A phenylalanine on a helix of the target, a Streptomyces protein containing a resolvase/invertase-type recombinase catalytic domain, marked the site studied here. In the starting complex, it lay against a tyrosine, a phenylalanine and a methionine of the binder, a nanobody.

Target sequence: MRRRKLTFGLYADAEGLARVRSLVEDAVASGGARITTMSERPAADAYDFLAAQWAVEHPGQSSGARQPIELRVRLLCSLRTRRSLRKAVIEALCPEGTAPHTCHVPWSAA

Starting nanobody: DVQLVESGGGLVQAGGSLRLSCAASGFTLSNDIMYWGRQAPGKGREWVSIILISTGSIAYASSVKGRFTISRDNAKNTLYLQMNNLKPEDTALYYCAKFVRDTESPMYWGQGTQVTVSS

Structure prediction before any mutation:
Amino acid sequence: MRRRKLTFGLYADAEGLARVRSLVEDAVASGGARITTMSERPAADAYDFLAAQWAVEHPGQSSGARQPIELRVRLLCSLRTRRSLRKAVIEALCPEGTAPHTCHVPWSAA
Amino acid sequence: DVQLVESGGGLVQAGGSLRLSCAASGFTLSNDIMYWGRQAPGKGREWVSIILISTGSIAYASSVKGRFTISRDNAKNTLYLQMNNLKPEDTALYYCAKFVRDTESPMYWGQGTQVTVSS
């Protein structure tokens, strides 16, 4: 097991952020990984394009309290487990993946 | 290799117009999200205009709507930003970008073209 990092750019309000944090915790609970830290910061500097994505995908809708956020998760796990966890979170958050669709929480993952 | 090359920047008086171009290579403007952003000296990046290429849906930041128009020429694989009624606060490095949802890759960015609006 080695120290690893997952980073998610999100366009989220408090509820959306809480949901993503919960998805990460649930994915880790299936085993093979341990969360050492999970932190977030305002991230308009890096993720302003997610606000633009919201605007083009949700014409005429208010974004409410959504803001660009970077969620950083530090883990102890294998590389394979990191990949599996990342995929599991993304699939739970946005089941259509890259297919044309509208996402309730626009995201970018590294 | 994906490349984005901006051009058309320059010095212009307030009230003037410029048209920026973003020449794309290494991909076809067909299924991507493309956008124009800008960065003024000492400030963070901000989005300006976005187009969802597949549907033609467009959005503008409130600071530029009614003055700026995004468009494309698929035959030339080029994205445009027509900027009218320019203001000193529009002074910035303008760049185009391409991104795809669910990507492990960073966004693809151009190097930018400088727009300077004198009062």

All structures and outcomes below were computed predictions, and none was measured in a laboratory. Each trial was compared with its parent, the best design up to that point, and swaps were carried forward only where stated. Numbering is sequential along each chain.

## Trial 1: Thr103Ile

Thr103Ile, in CDR3, was predicted to be tolerated. Threonine had only grazed target Trp107 and Ala109, and isoleucine only grazed target Arg86 and Ala109, so the added hydrophobic surface apparently found little to cover.

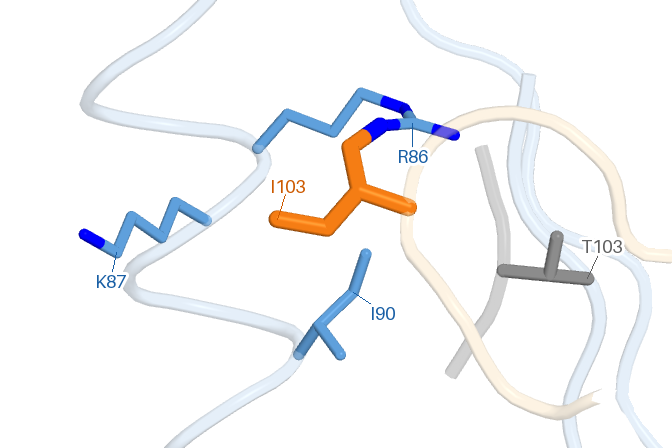
Thr103Ile near target Arg86, Lys87 and Ile90 (blue), with the old side chain gray, the new one orange and the old binder laid onto the new pose. These views use one predicted model apiece and draw its polar contacts as dashes; the text follows the consensus of the predictions, so the two can differ.

## Trial 2: Ile50Met and Arg101Met

Ile50Met in CDR2 with Arg101Met in CDR3 was computed to be highly unfavorable. Ile50 had rested on target Ala52 and Val56, while Arg101 had formed a salt bridge with target Glu57 and hydrogen bonds to target His101. Methionine cannot replace that charge, but the variant could not be placed reliably, and neither swap could be blamed alone.

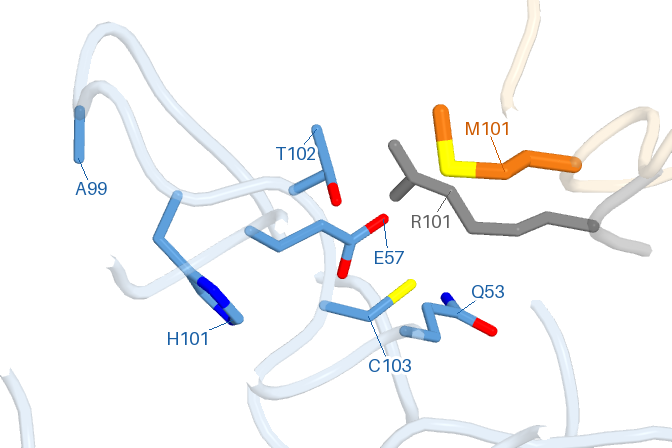
Arg101Met with target Gln53, Glu57 and His101.

## Trial 3: Phe99Val and Arg101Asn

The CDR3 swaps Phe99Val and Arg101Asn left predicted affinity about the same. Valine kept phenylalanine's contact with target Phe49 but lost target Gln53. The pose shifted, and asparagine hydrogen-bonded to the target's Gln53 and Trp107 backbone, while binder Asp102 paired with target Arg86. These gains may have offset the lost arginine salt bridge.

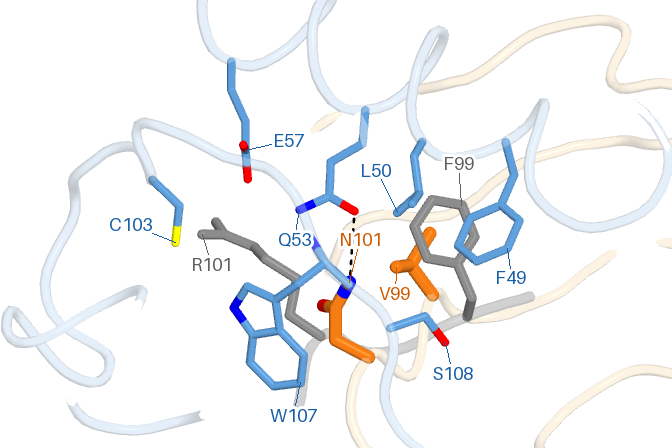
Phe99Val and Arg101Asn with target Phe49, Gln53, Glu57 and Trp107.

## Trial 4: Glu104Tyr

Glu104Tyr, in CDR3, was computed to be neutral. Tyrosine lay against target Arg86 as glutamate had, but without the salt bridge, suggesting that this charge pair was dispensable.

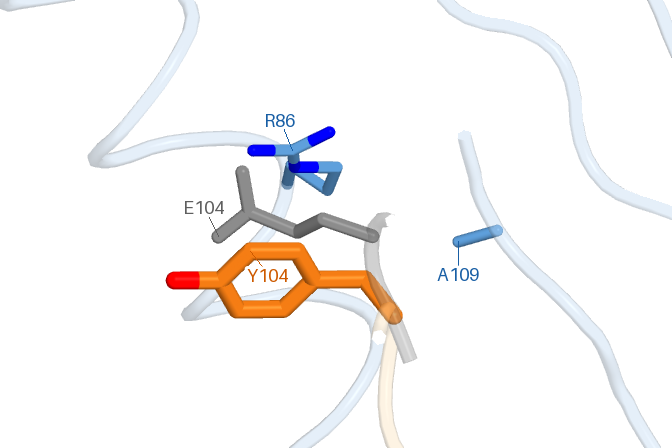
Glu104Tyr beside target Arg86 and Ala109.

## Trial 5: Arg101Thr

Arg101Thr was predicted to destabilize the complex. Short, uncharged threonine probably could not reproduce arginine's reach to target Glu57 and His101, although the pose was too uncertain to confirm this.

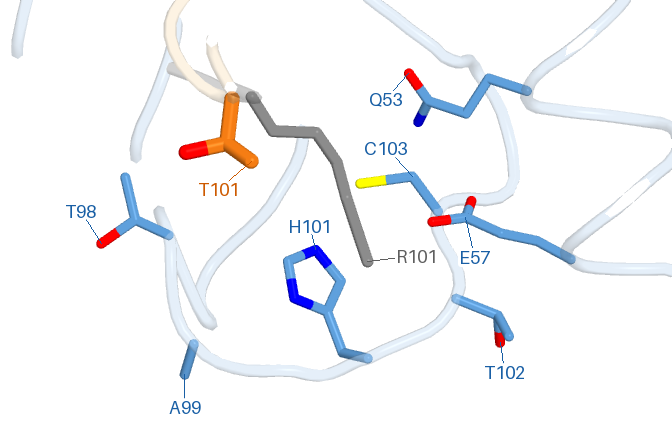
Arg101Thr laid onto the earlier design's pose, near target Gln53, Glu57 and His101.

## Trial 6: Phe99Trp

Phe99Trp increased predicted affinity, and this variant became the parent. Tryptophan preserved the packing against target Phe49 and hydrogen-bonded to target Gln53, which phenylalanine had only leaned on. An indole offers both an aromatic face and a donor, which plausibly suited this mixed surface. Binder Tyr35 also gained contact with target Ala52.

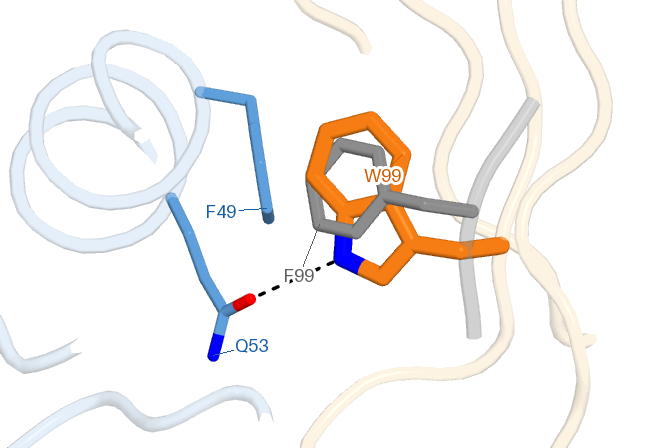
Phe99Trp with target Phe49 and Gln53.

## Trial 7: Arg101Glu

Arg101Glu was predicted to be severely damaging. The salt bridge to target Glu57 gave way to neighboring negative charges, making repulsion a likely cause. The pose shifted, and binder Asp102 lost its hydrogen bond to target Gln53.

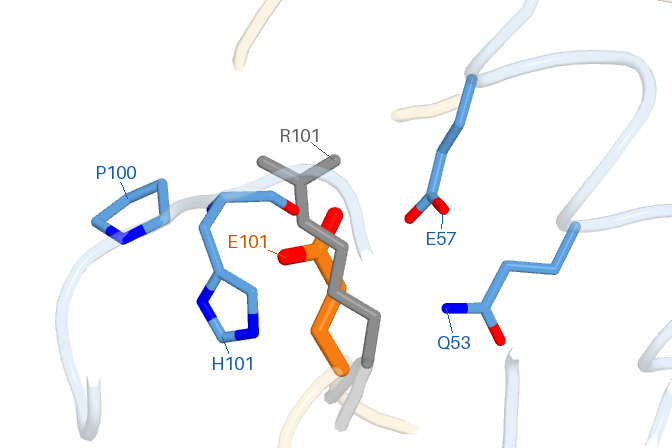
Arg101Glu near target Gln53, Glu57 and His101.

## Trial 8: Tyr35Lys

With Tyr35Lys, in CDR1, predicted affinity decreased sharply. Tyrosine had hydrogen-bonded to target Asp48 and packed against target Phe49 and Ala52, whereas lysine held no lasting contact in a shifted pose. Its charge was perhaps poorly suited to that partly hydrophobic patch, despite the nearby aspartate.

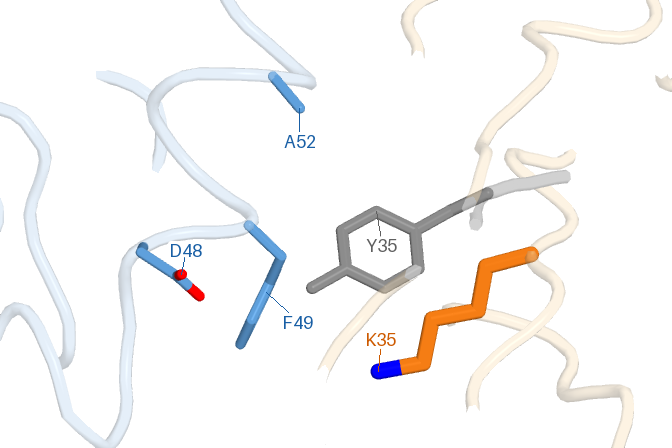
Tyr35Lys with target Asp48, Phe49 and Ala52.

## Trial 9: Trp99Met

Trp99Met was expected to hurt. Methionine still met target Phe49 but lacked the hydrogen bond to target Gln53, and binder Tyr35 lost its bond to target Asp48. Hydrophobic contact alone seemed unable to match the indole.

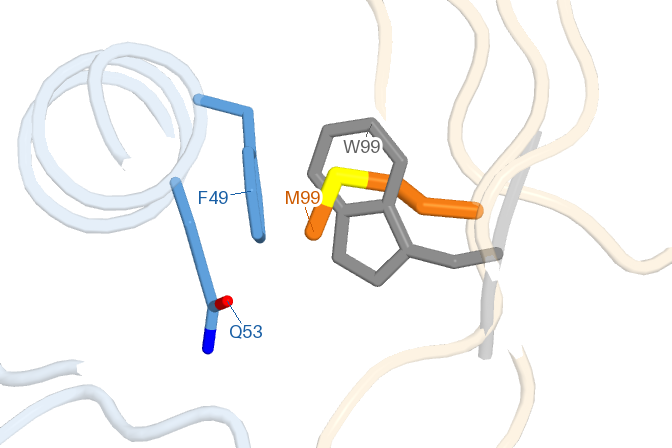
Trp99Met beside target Phe49 and Gln53.

## Trial 10: Tyr35Met

Tyr35Met was predicted to be tolerated. Methionine gave up the hydrogen bond to target Asp48 and the contact with target Ala52 but stayed against target Phe49. Nonpolar packing therefore appeared to matter more here than the hydroxyl.

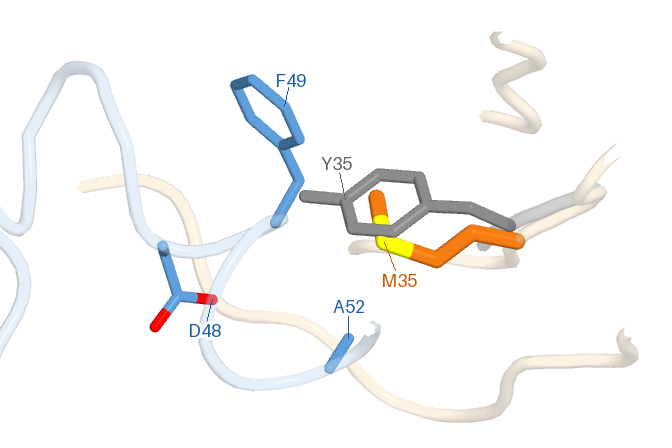
Tyr35Met with target Asp48, Phe49 and Ala52.

## Trial 11: Ala59Leu and Met107Phe

Together, Ala59Leu in CDR2 and Met107Phe in CDR3 were predicted to destabilize the complex greatly. Alanine had touched target Ala55 and Val56; leucine kept only Ala55, which binder Trp47 no longer reached. Phenylalanine, like methionine, met target Phe49. Crowding by leucine was plausible, but the pair did not separate the two effects.

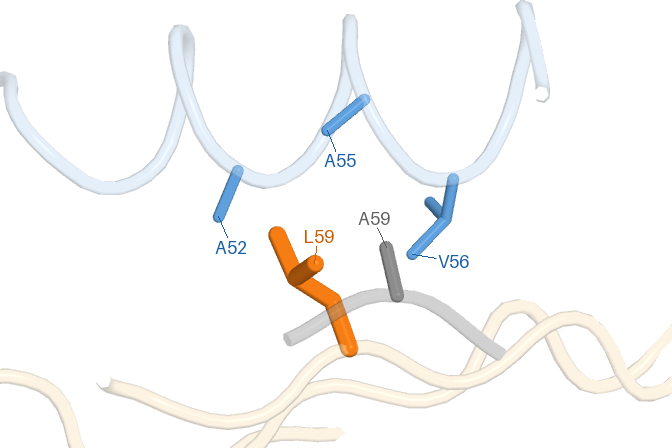
Ala59Leu near target Ala52, Ala55 and Val56.

## Trial 12: Ser54Gly and Glu104Asp

Ser54Gly in CDR2 with Glu104Asp in CDR3 was computed to be favorable, and both swaps entered the parent. Position 54 had no persistent target contact before or after, and the shorter aspartate lost glutamate's contacts with target Arg86 and Ile90, so direct contacts did not explain the gain. Elsewhere, binder Tyr35 and Ile50 gained packing against target Asp48 and Gln53, respectively, and binder Asp102 no longer sat near the like-charged target Glu57. Either swap might have helped indirectly.

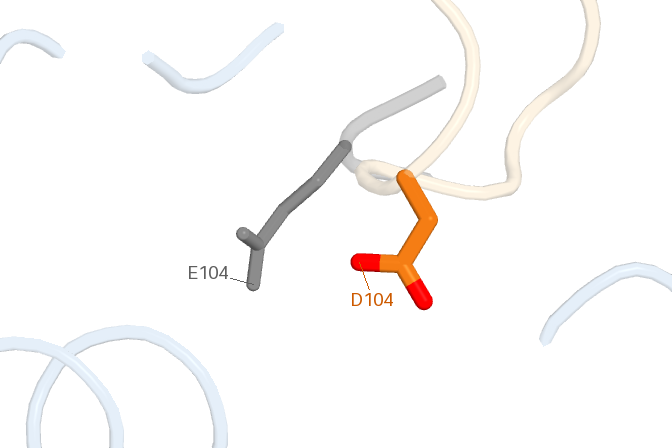
Glu104Asp, with the old binder laid onto the new pose and no target residue close enough to draw.

## Trial 13: Ala59Leu

Ala59Leu alone was predicted to be highly damaging. Leucine retained alanine's contacts with target Ala55 and Val56, yet binder Tyr35 and framework Arg45 lost packing against target Asp48, and the Arg45 salt bridge disappeared. The extra bulk may have disturbed how the nanobody sat along the helix.

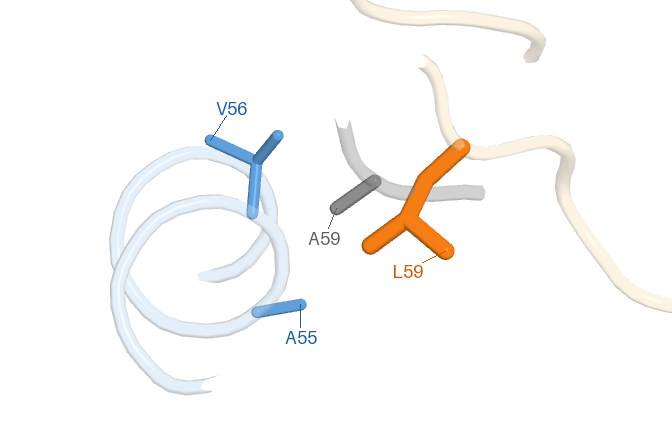
Ala59Leu beside target Ala55 and Val56.

## Trial 14: Thr103Asn

Thr103Asn was expected neither to help nor to hurt. Contact with target Ile90 was lost, but the hydrogen bond to target Arg86 survived, presumably because it came from the binder's backbone.

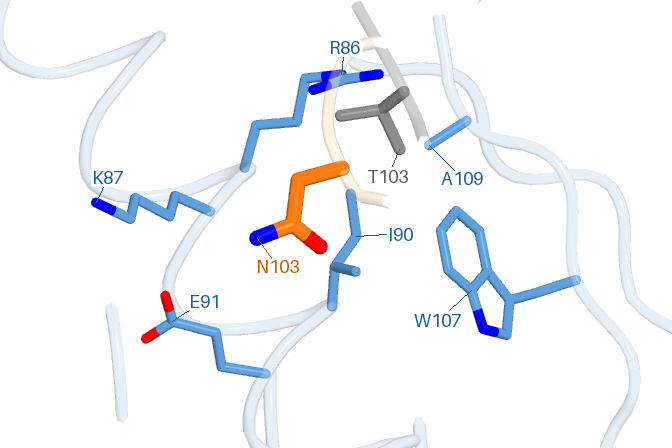
Thr103Asn near target Arg86, Ile90 and Trp107.

## Trial 15: Arg101Tyr and Met107Val

Arg101Tyr with Met107Val decreased predicted affinity. Tyrosine replaced the salt bridge to target Glu57 with a hydrogen bond and packing, while valine kept methionine's contact with target Phe49. The missing charge, the smaller hydrophobic side chain, or both could have been responsible.

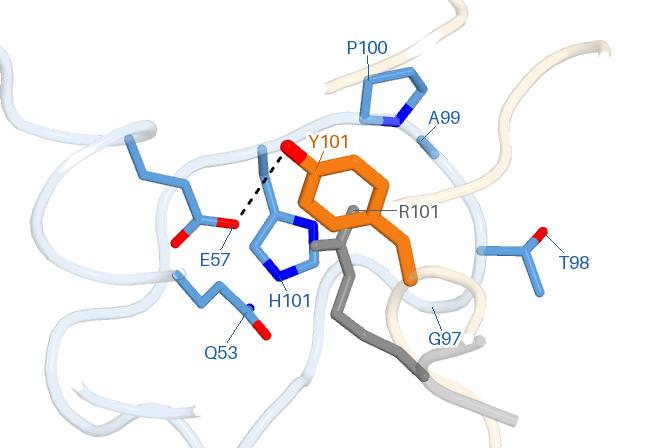
Arg101Tyr with target Gln53, Glu57 and His101.

## Trial 16: Ser30Asp

Ser30Asp, in CDR1, was computed to make little difference. Neither residue engaged the target steadily, so the new charge probably lay outside the interface.

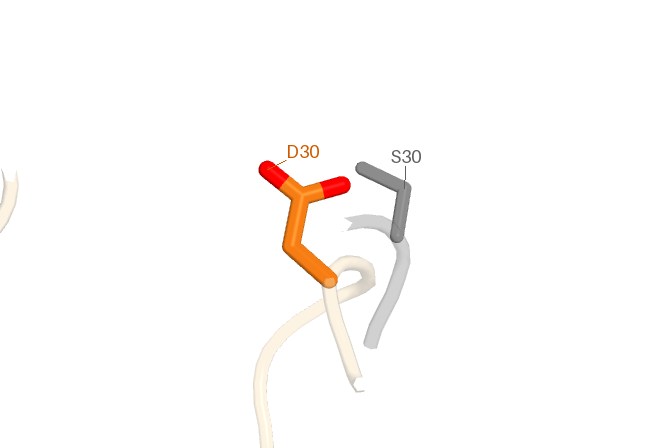
Ser30Asp, with no target residue near enough to show.

## Trial 17: Ser30Gly and Tyr35Asn

The CDR1 pair Ser30Gly and Tyr35Asn was computed to be strongly unfavorable. Position 30 still lacked steady contact, while asparagine lost tyrosine's hold on target Asp48 and Phe49 and only brushed target Ala52. Binder Arg45 also let go of target Ala46 and Asp48. The short, polar asparagine was the likelier cause, though it was not tested alone.

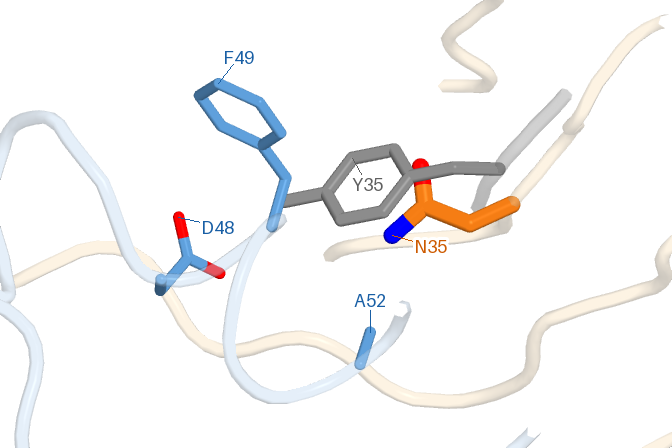
Tyr35Asn near target Asp48, Phe49 and Ala52.

## Trial 18: Asn31Leu and Tyr35Trp

Asn31Leu with Tyr35Trp, both in CDR1, was expected to hurt badly. Neither residue at position 31 made lasting target contact. Tryptophan met target Phe49 but lost tyrosine's contacts with target Asp48, and binder Arg45 again lost its salt bridge. The larger ring may have fitted poorly, although an effect of leucine could not be excluded.

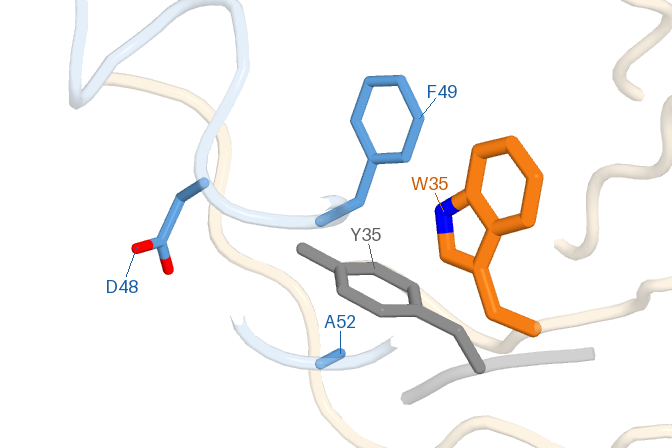
Tyr35Trp with target Asp48, Phe49 and Ala52.

## Trial 19: Thr103Pro

Thr103Pro was predicted to be advantageous and was carried forward. Threonine had touched target Ile90 and made a backbone hydrogen bond to target Arg86. Proline gave up that bond but nestled against target Lys87, Ile90 and Trp107. Its compact ring probably suited this patch and may also have stiffened CDR3.

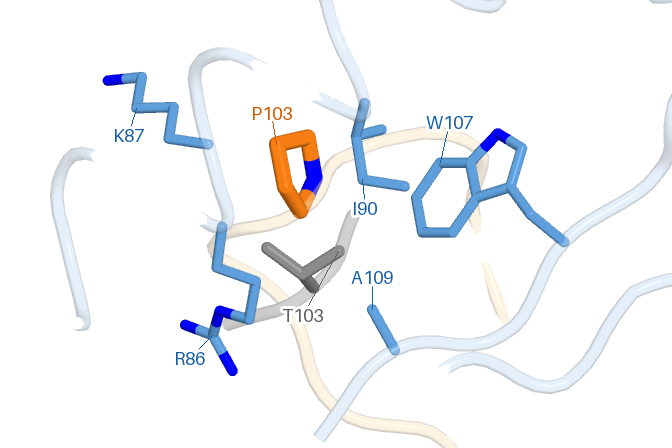
Thr103Pro with target Arg86, Lys87, Ile90 and Trp107.

## What the predictions favored

The best design carried Ser54Gly, Phe99Trp, Thr103Pro and Glu104Asp. It was computed to be far more favorable than the start, with a confidently modelled interface.

Final nanobody: DVQLVESGGGLVQAGGSLRLSCAASGFTLSNDIMYWGRQAPGKGREWVSIILIGTGSIAYASSVKGRFTISRDNAKNTLYLQMNNLKPEDTALYYCAKWVRDPDSPMYWGQGTQVTVSS

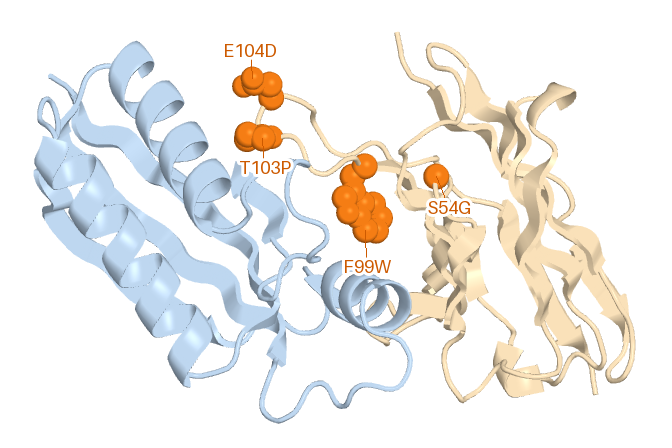
The whole final complex, with the target pale blue, the binder pale orange and side chains that differ from the start as orange spheres.

The predictions favored a binder that surrounded target Phe49 with hydrophobic side chains, here Tyr35, Trp99, Met107 and framework Trp109. Tryptophan did best at binder position 99, where it also hydrogen-bonded to target Gln53, and position 35 accepted tyrosine or methionine. Along the same helix, binder Trp47, Ile50, Leu52 and a small Ala59 covered target Ala52, Ala55 and Val56. Salt bridges flanked this core, from binder Arg45 to target Asp48 and from binder Arg101 to target Glu57. At a second patch, around target Ile90 and Trp107, proline was preferred at binder position 103, beside a salt bridge from binder Asp104 to target Lys87.

The predictions argued against leucine's bulk at binder position 59, lysine at 35, and threonine or especially a negative charge at 101. Losing that arginine was tolerated only with asparagine, alongside Val99 in a shifted pose. Asparagine and tryptophan at position 35 also appeared best avoided, although each was seen only with a second swap.